# Reading a Strand-Rich Epitope: An Antibody Fv on Peptide Deformylase

How does an antibody grip a surface where greasy side chains sit among acidic ones, with a lone lysine nearby and strand backbone offering hydrogen bonds? The binder must cover the nonpolar patches without stranding charge or leaving polar groups unpaired. The target here is peptide deformylase from Gammaproteobacteria, an enzyme that removes the formyl group from new bacterial proteins.

Target sequence: MPVIWFKTRNGVGIAAPQVYISKRVIIVASRPNPRYPDAPEMNAVVMVNPEILEFSSETCLGEEGCLSVPDERGQVERAEMVKVKYLTLQGEAVETIFHGFPARIVQHEVDHLNGILFVERIS

Starting Fv, heavy chain (H:) and light chain (L:), each numbered sequentially: VH: EVKLEESGGGLVQPGGSMKLSCAASGFSLTKTALDWVRQSPEKGLEWVAEIRQRSQNFAIHYAESVKGRFTVSRDDSKSSVYLQMNSLRAEDTGIYYCSGFSLYYWGQGTLVTVSA VL: QVVLTQSPGIMSASPGEKVTITCSASSSVSDMYWFQQKPGTSPKLWIYSTSNLASGVPARFRGSGSGTSYSLTISRMEAEDAATYYCQQNNQRPYTFGGGTKLEIK

A model of the two together, with the target as the first chain:
């Protein structure tokens, strides 16, 4: 498997298209930082070919921004929980649920893979 | 609020049949996979079957112990999932739960007793 | 199929004691889930994706592990924590549960 690297800046995740990589790969790495001081800590999760299988009916409104839209931030409604199918870097197929802020990151980054920016979801 | 409510349990003879129902409310069943899980003192919690939502082509999977005897189905217009159980055996005795969203939501369960 | 072996099967703890419940998988899995069940009720998702607390779960609970070795830890036992705890994997079908750990208060 070719090694695809990512640069994580003062955000909590990045999709491969944001760094000019043509593979469908995202990294979810929630942790407290100046932009999101209440973000929960987690080990970074690398997802190859992520697919959101289910969205909870419960949603929450939260502030988002990204590298592709500098100087813009907005309140975006996302599902509280998502179920995601993906491959690990070792090629193992897994299904994992995410809740809260990690779930928001997954939804945001999967949108990037699909060519959808958060500004398109601002209500 | 999300609510799952099982019904249809009761006493049945070995070799008999029974159909369980699970009514869902408070969430969109059309976007959610549902599972049947049973519980007995002897085997504990045992996953029985899964039926996935339309976005996953309504894929169905069974535990090996029930394959060929049990059939899961869904009727999204009635917000319901069903478990048709045929050729029942004593070891199928237990509380049957309907569960959703990776076993996050659970109903109260319905008791199935298979006994002569 | 992946067999999950919980240890211990039954244990008691005094209020304020640290409790550790383990779950060993017969082959490597990517995640572990934990459920709490009290008599006469259905199981409740307690810890998802190894280390994330479900809604309403007290911060004294912690999940950890990887590969074939996972654990649930209570930093300070409370009377309300007395219950049976089950680990569960959904990495591979059939999805399987551990045999349970009955946790009692002294």
């Amino acid at each position: 498997m070719p090694v695809i690297w990512f640069k994580t800046r003062n955000g909590v995740g990045i999709a491969a298209p944001q760094v000019y990589i043509s593979k469908r790969v995202i990294i979810v790495a929630s942790r407290p930082n100046p932009r999101y001081p209440d973000a929960p800590e987690m080990n970074a999760v690398v997802m190859v070919n992520p697919e959101i299988l289910e969205f909870s009916s419960e949603t929450c409104l939260g502030e988002e921004g990204c590298l592709s839209v500098p100087d813009e931030r907005g309140q975006v409604e996302r599902a509280e929980m998502v179920k995601v199918k993906y491959l690990t870097l070792q090629g193992e197929a897994v299904e994992t649920i995410f809740h809260g802020f990690p779930a928001r990151i997954v939804q945001h980054e999967v949108d990037h893979l699909n060519g959808i920016l958060f500004v398109e979801r601002i209500s | 609020e999300v609510k799952l409510e099982e019904s249809g349990g009761g006493l049945v003879q070995p070799g008999g049949s029974m159909k369980l129902s699970c009514a869902a409310s408070g969430f969109s069943l059309t976007k959610t996979a549902l599972d049947w899980v049973r519980q007995s003192p002897e085997k504990g919690l045992e996953w029985v079957a899964e039926i996935r939502q339309r976005s996953q082509n309504f894929a169905i999977h069974y535990a090996e112990s029930v394959k060929g005897r049990f059939t899961v189905s869904r009727d999204d217009s009635k917000s319901s999932v069903y478990l048709q159980m045929n050729s029942l055996r004593a070891e199928d005795t237990g509380i049957y739960y309907c569960s959703g969203f990776s076993l996050y939501y659970w109903g109260q369960g319905t008791l199935v007793t298979v006994s002569a | 199929q992946v067999v999950l072996t919980q240890s211990p099967g039954i244990m008691s703890a005094s209020p304020g004691e640290k409790v550790t419940i383990t779950c060993s998988a017969s082959s490597s899995v990517s995640d572990m889930y934990w459920f709490q069940q009290k008599p006469g009720t259905s199981p409740k998702l307690w810890i998802y994706s190894t280390s994330n607390l479900a809604s309403g779960v007290p911060a004294r609970f912690r999940g950890s592990g990887s590969g074939t070795s996972y654990s649930l830890t209570i930093s300070r036992m409370e009377a309300e924590d007395a219950a049976t705890y089950y680990c569960q994997q959904n990495n591979q079908r059939p999805y399987t549960f551990g045999g349970g750990t009955k946790l009692e208060i002294k």

In the starting model, H:Phe101 in CDR-H3 covers target Glu54, Phe55, Ser56, Met81 and Val82. Its neighbor H:Ser102 hydrogen-bonds to target Lys83, and H:Arg52 forms a salt bridge with target Glu95. On the light chain, L:Tyr33, L:Tyr48 and L:Ser49 gather around target Ile97.

Both the structures and the outcomes below are computed; nobody has measured binding. Each design is compared with the reference, the best design so far.

## Design 1

Do H:Tyr104Leu and L:Ser49Leu, made together, leave predicted binding intact? In the reference, H:Tyr104 (CDR-H3) packs on target Met81, while L:Ser49 (CDR-L2) hydrogen-bonds to the backbone of target Ile97.

Result: No, binding is predicted to be greatly impaired. Neither leucine can be placed reliably in the model. A likely factor is that leucine, being nonpolar, cannot replace the serine's hydrogen bond. The starting design remains the reference.

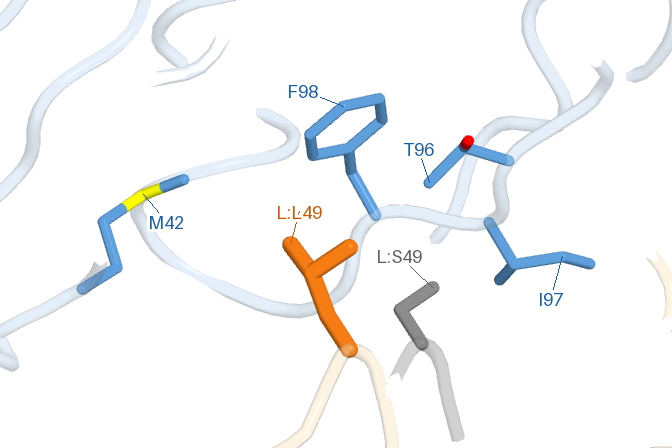
Close-up of L:Ser49Leu, with the old side chain gray, the new one orange, and target Met42, Thr96, Ile97 and Phe98 blue. In every panel, a dashed line is a polar contact in that particular model; a bond that most other predictions lack is treated as absent in the text.

## Design 2

Is the variant with H:Ser55Asn and L:Tyr48Lys predicted to bind the target more strongly? H:Ser55 (CDR-H2) only grazes target Leu53. L:Tyr48, a framework residue, packs on target Ile97, Phe98 and His99 and hydrogen-bonds to the backbone of His99.

Result: No, it is predicted to bind more weakly. The model does not settle on a position for either new side chain. Lysine's charge probably suits the nonpolar surface of Ile97 and Phe98 poorly. The reference is unchanged.

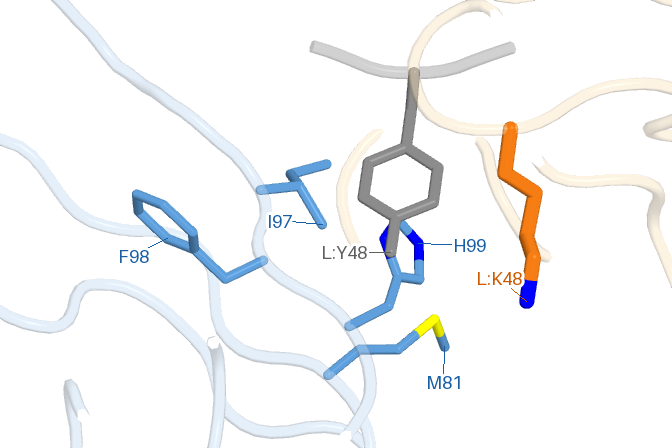
Close-up of L:Tyr48Lys near target Met81, Ile97, Phe98 and His99.

## Design 3

Do H:Ala33Trp and L:Tyr95Ser weaken or strengthen the predicted grip on the target? H:Ala33 (CDR-H1) has slight contact with target Glu54, and L:Tyr95 (CDR-L3) has slight contact with target Glu95.

Result: They strengthen it. H:Trp33 now packs on target Leu53 and Glu54, while L:Ser95 has no lasting contact. Elsewhere, H:Lys31 packs on target Phe55 and pairs with it backbone to backbone, and the backbone of H:Ser28 hydrogen-bonds to target Ser57. Whether the tryptophan's extra packing earns the gain is open, because the changes came together. Both are carried forward in the new reference.

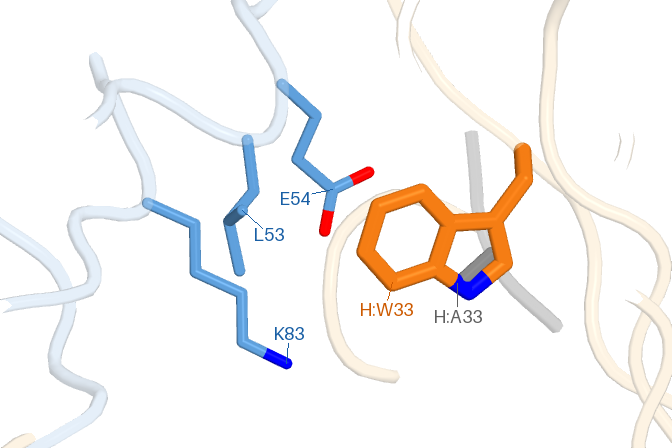
Close-up of H:Ala33Trp with target Leu53, Glu54 and Lys83.

## Design 4

Do H:Phe101Tyr and H:Tyr104Ser confer improved predicted recognition of the target? Both sit in CDR-H3. H:Phe101 packs on target Glu54, Phe55, Ser56, Met81, Val82 and Ile97; H:Tyr104 packs on target Met81.

Result: No, recognition is predicted to worsen greatly. H:Tyr101 hydrogen-bonds to the backbone of target Ser57 but no longer packs on Phe55, Val82 or Ile97. H:Ser104 makes only marginal contact with Ile97 and His99. The likely reason is lost nonpolar and aromatic cover, though the two changes cannot be separated. The reference stands.

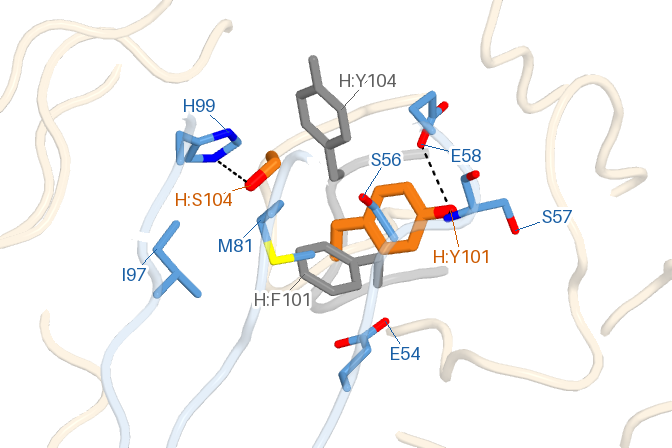
Close-up of H:Phe101Tyr and H:Tyr104Ser with target Glu54, Ser56, Ser57, Glu58, Met81, Ile97 and His99.

## Design 5

Classify the predicted effect of H:Ser28Thr with L:Ser49Gly on binding: increased, decreased or unchanged? The backbone of H:Ser28 (CDR-H1) hydrogen-bonds to target Ser57, and the side chain of L:Ser49 hydrogen-bonds to the backbone of target Ile97.

Result: Decreased, by a large margin. Neither new residue has a dependable modelled position. Glycine has no side chain to make the serine's hydrogen bond, a plausible reason that would also fit the leucine tried at L:49. The reference stays.

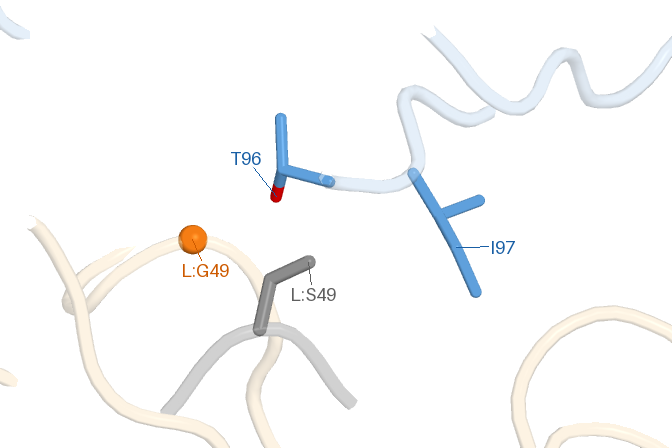
Close-up of L:Ser49Gly with target Thr96 and Ile97.

## Design 6

Thinking about H:Phe27Leu and H:Lys31Glu for the binder: worth it? Both lie in CDR-H1. H:Phe27 makes fleeting contact with target Ser57, while H:Lys31 packs on target Phe55 and pairs with its backbone.

Result: Probably not; binding is predicted to fall sharply. The model is unsure where either replacement sits. Placing a negative charge on a surface already rich in glutamates may contribute. Neither change is kept.

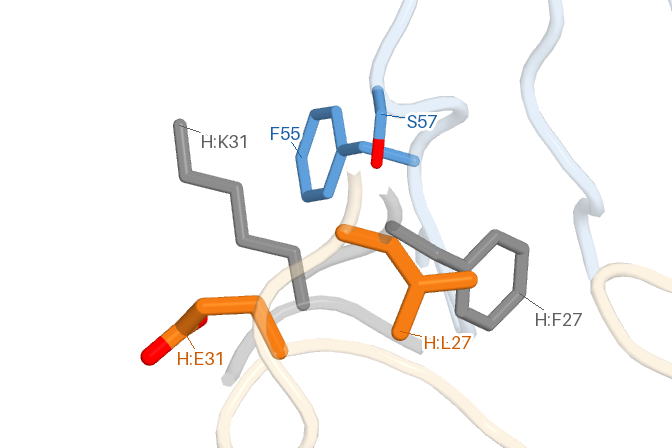
Close-up of H:Lys31Glu and H:Phe27Leu, the variant laid onto the earlier design's pose, with target Phe55 and Ser57.

## Design 7

Do H:Lys31Val and L:Ser30Asp leave predicted binding intact? H:Lys31 has the Phe55 contacts just described. L:Ser30 (CDR-L1) lies at the edge of target Val94 and Glu95.

Result: No, they are predicted to impair it. H:Val31 keeps both the packing and the backbone pairing with Phe55. L:Asp30 packs on Val94 but sits close to target Glu92, where like charges probably repel. The reference is unchanged.

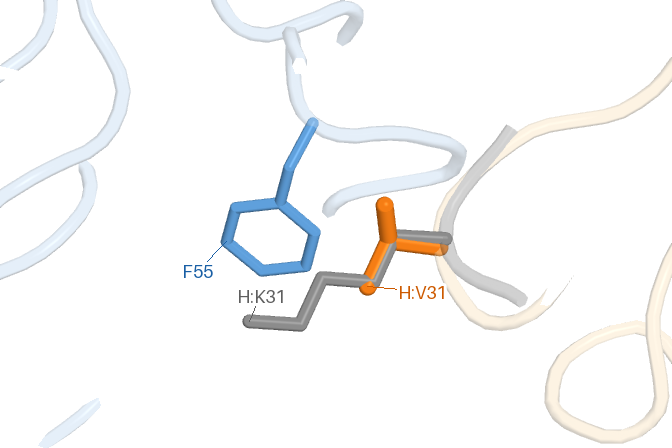
Close-up of H:Lys31Val with target Phe55.

## Design 8

Is the variant with H:Ser102Gly and H:Tyr105Met predicted to bind more strongly? In CDR-H3, H:Ser102 hydrogen-bonds to target Glu54 and Lys83 and packs on Ile97; H:Tyr105 hydrogen-bonds to target Glu58.

Result: No, it is predicted to bind much more weakly. Neither replacement is placed with confidence. Both changes remove a hydroxyl that was hydrogen-bonding to charged target residues, which plausibly matters. The reference holds.

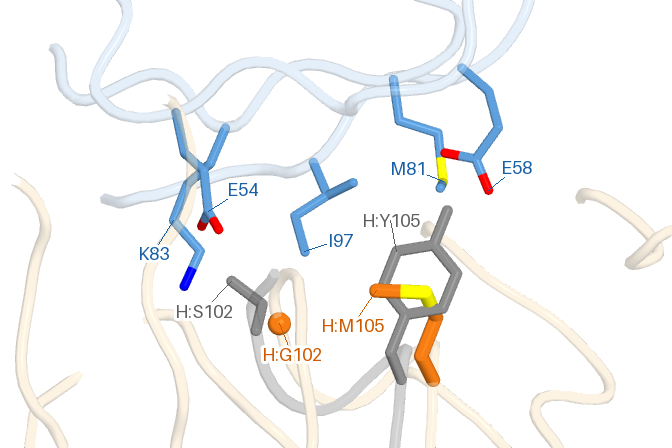
Close-up of H:Ser102Gly and H:Tyr105Met with target Glu54, Glu58, Met81, Lys83 and Ile97.

## Design 9

Would L:Asp31Glu and L:Tyr48Ser weaken or strengthen the binder's predicted grip? L:Asp31 (CDR-L1) is only just within reach of target Thr96, and L:Tyr48 packs on target His99.

Result: They strengthen it. L:Glu31 hydrogen-bonds to Thr96 and packs on it; L:Ser48 packs on target Ile97 and hydrogen-bonds to His99. L:Ser30 and L:Tyr33 also regain hydrogen bonds, to Glu92 and the Ile97 backbone, while the contacts of H:Ser28 and H:Lys31 disappear. Glutamate's longer side chain may help it engage Thr96, but the pair shares the credit. Both changes enter the new reference.

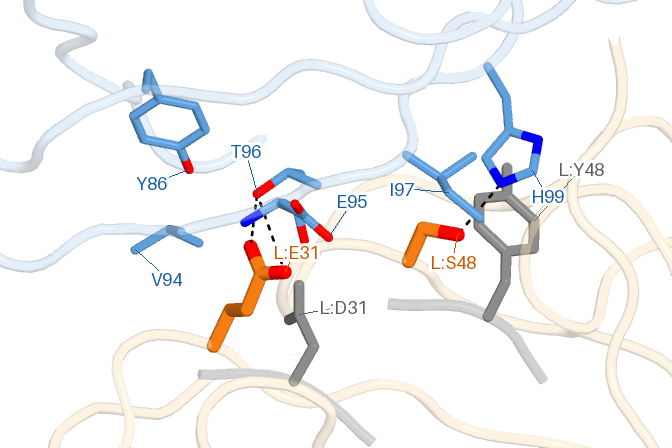
Close-up of L:Asp31Glu and L:Tyr48Ser with target Tyr86, Val94, Glu95, Thr96, Ile97 and His99.

## Design 10

Do H:Gly26Gln and H:Ser102Val confer improved predicted recognition? H:Gly26 (CDR-H1) has a faint contact with target Ser57. H:Ser102 hydrogen-bonds to target Lys83 and packs on Lys83 and Ile97.

Result: No, recognition is predicted to worsen greatly. H:Gln26 finds no stable partner. H:Val102 keeps the packing but loses the hydrogen bond, as expected of a nonpolar side chain, and this may explain part of the fall. The reference remains.

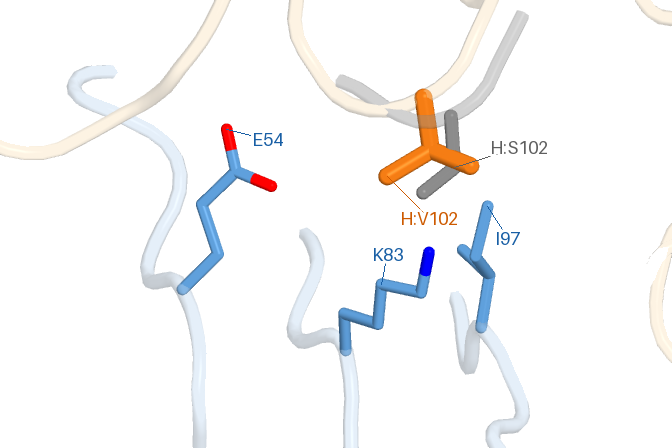
Close-up of H:Ser102Val with target Glu54, Lys83 and Ile97.

## Design 11

Classify the predicted effect of H:Trp33Gly with L:Ser48Tyr on binding: increased, decreased or unchanged? H:Trp33 packs on target Leu53 and Lys83; L:Ser48 packs on Ile97 and hydrogen-bonds to His99.

Result: Decreased, by a large margin. H:Gly33 has little contact with Glu54. L:Tyr48 packs on Ile97, Phe98 and His99 and hydrogen-bonds to the His99 backbone, so its own contacts do not explain the drop. Elsewhere, H:Phe101 loses Ile97 and L:Ser51 loses its hydrogen bond to the Asn43 backbone. The cause stays unclear, and the reference is kept.

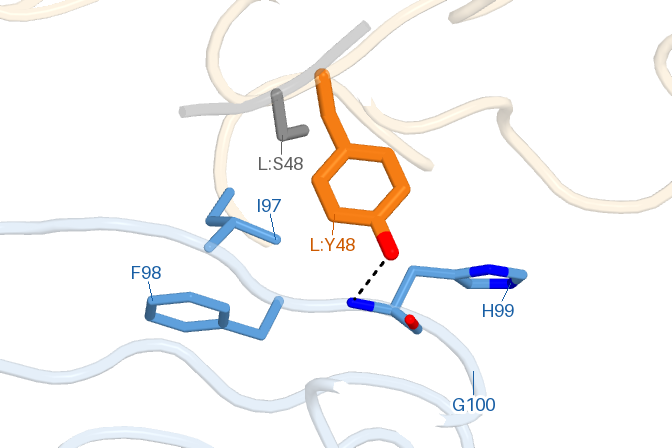
Close-up of L:Ser48Tyr with target Ile97, Phe98, His99 and Gly100.

## Design 12

Thinking about H:Thr32Tyr and H:Phe101Tyr for the binder: worth it? H:Thr32 (CDR-H1) just meets target Glu54. H:Phe101 again covers Glu54, Phe55, Ser56, Met81, Val82 and Ile97.

Result: Probably not; a large fall in binding is predicted. H:Tyr32 gains packing on Glu54 and Phe55 and a hydrogen bond to the Phe55 backbone. H:Tyr101, however, retains only Ser56 and Met81 as packing partners, plus a hydrogen bond to the Ser57 backbone. The added hydroxyl probably fits this largely nonpolar surface less well. The reference is unchanged.

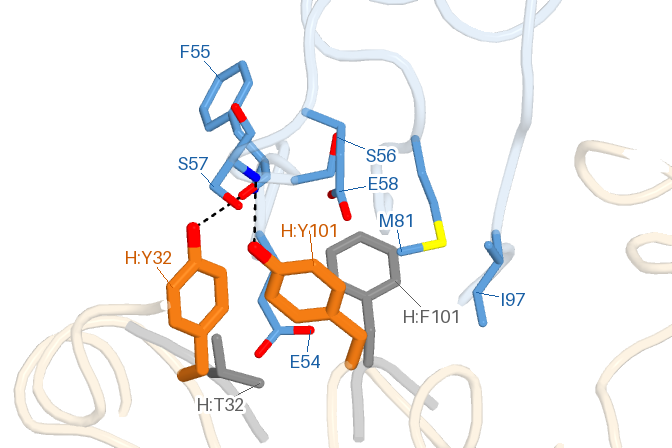
Close-up of H:Phe101Tyr and H:Thr32Tyr with target Glu54, Phe55, Ser56, Ser57, Glu58, Met81 and Ile97.

## Design 13

Do H:Trp33Ala and L:Ser30Thr leave predicted binding intact? H:Trp33 packs on target Leu53 and Lys83, and L:Ser30 hydrogen-bonds to target Glu92.

Result: Yes, and they are predicted to improve it. The backbone of H:Ala33 hydrogen-bonds to Glu54, and H:Phe101 adds packing on Lys83. L:Thr30 keeps the Glu92 hydrogen bond and also packs on Val94, where its extra methyl group may help. The individual contributions are unresolved. Both changes join the new reference.

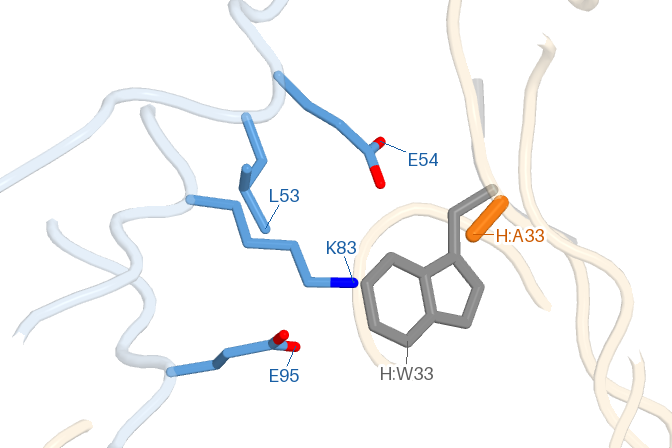
Close-up of H:Trp33Ala with target Leu53, Glu54, Lys83 and Glu95.

## Design 14

Is the variant with H:Ser102Ile and L:Tyr33His predicted to bind more strongly? H:Ser102 hydrogen-bonds to Lys83 and packs on Lys83 and Ile97. L:Tyr33 (CDR-L1) packs on Ile97 and hydrogen-bonds to its backbone.

Result: No, it is predicted to bind more weakly. H:Ile102 packs on Lys83, Glu95 and Thr96 but cannot make the serine's hydrogen bond; L:His33 has only slight contact with Thr96. Losing these polar links is a likely cause, despite new contacts with Ile97 from H:Tyr104, L:Leu45 and L:Ser48. Neither change is kept.

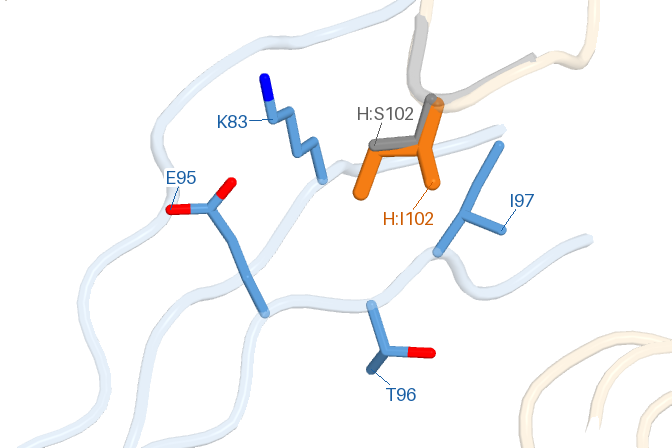
Close-up of H:Ser102Ile with target Lys83, Glu95, Thr96 and Ile97.

## The best design and what this target wants

The best design is the one from Design 13, predicted to bind much more strongly than the start. It differs from the start at L:Thr30, L:Glu31, L:Ser48 and L:Ser95; H:33 is alanine again.

Final Fv, heavy and light chains: VH: EVKLEESGGGLVQPGGSMKLSCAASGFSLTKTALDWVRQSPEKGLEWVAEIRQRSQNFAIHYAESVKGRFTVSRDDSKSSVYLQMNSLRAEDTGIYYCSGFSLYYWGQGTLVTVSA VL: QVVLTQSPGIMSASPGEKVTITCSASSSVTEMYWFQQKPGTSPKLWISSTSNLASGVPARFRGSGSGTSYSLTISRMEAEDAATYYCQQNNQRPSTFGGGTKLEIK

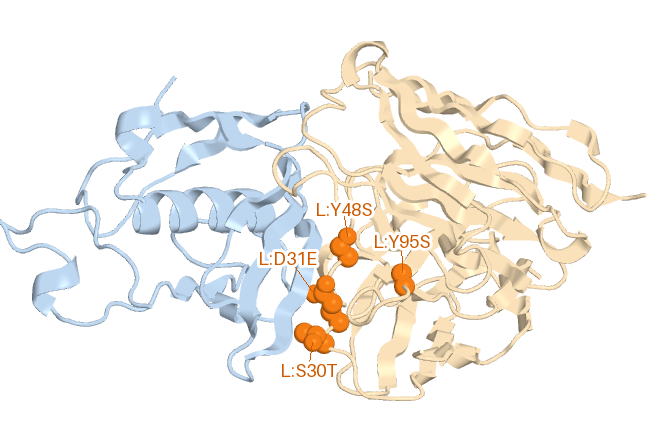
The whole final complex, with the target pale blue, the binder pale orange, and side chains that differ from the start shown as orange spheres.

The predictions favor an aromatic, hydroxyl-free side chain at H:101, where phenylalanine spans Glu54 to Ile97; tyrosine accompanied a large fall both times. At H:102 they favor a small hydroxyl side chain that hydrogen-bonds to Lys83: glycine, valine and isoleucine all came with losses. L:Ser49 looks similarly valuable beside the Ile97 backbone, since leucine and glycine both did badly. Every one of these trials included a second change, so the evidence is consistent rather than conclusive.

Along the light chain, the favored pattern is threonine at L:30, glutamate at L:31 and tyrosine at L:33, meeting Glu92, Val94, Thr96 and Ile97. Aspartate at L:30 is best avoided near Glu92. At L:48, serine accompanied a gain and lysine a loss; tyrosine served in the start, but restoring it alongside H:Trp33Gly went badly.

H:33 teaches caution: tryptophan arrived with one gain and left with another, so extra packing there is not clearly needed. L:Ser95 also remains untested on its own. Overall, the predictions favor nonpolar cover over the greasy center, hydroxyls where Lys83 and strand backbone can be paired, and no added negative charge beside the target's glutamates.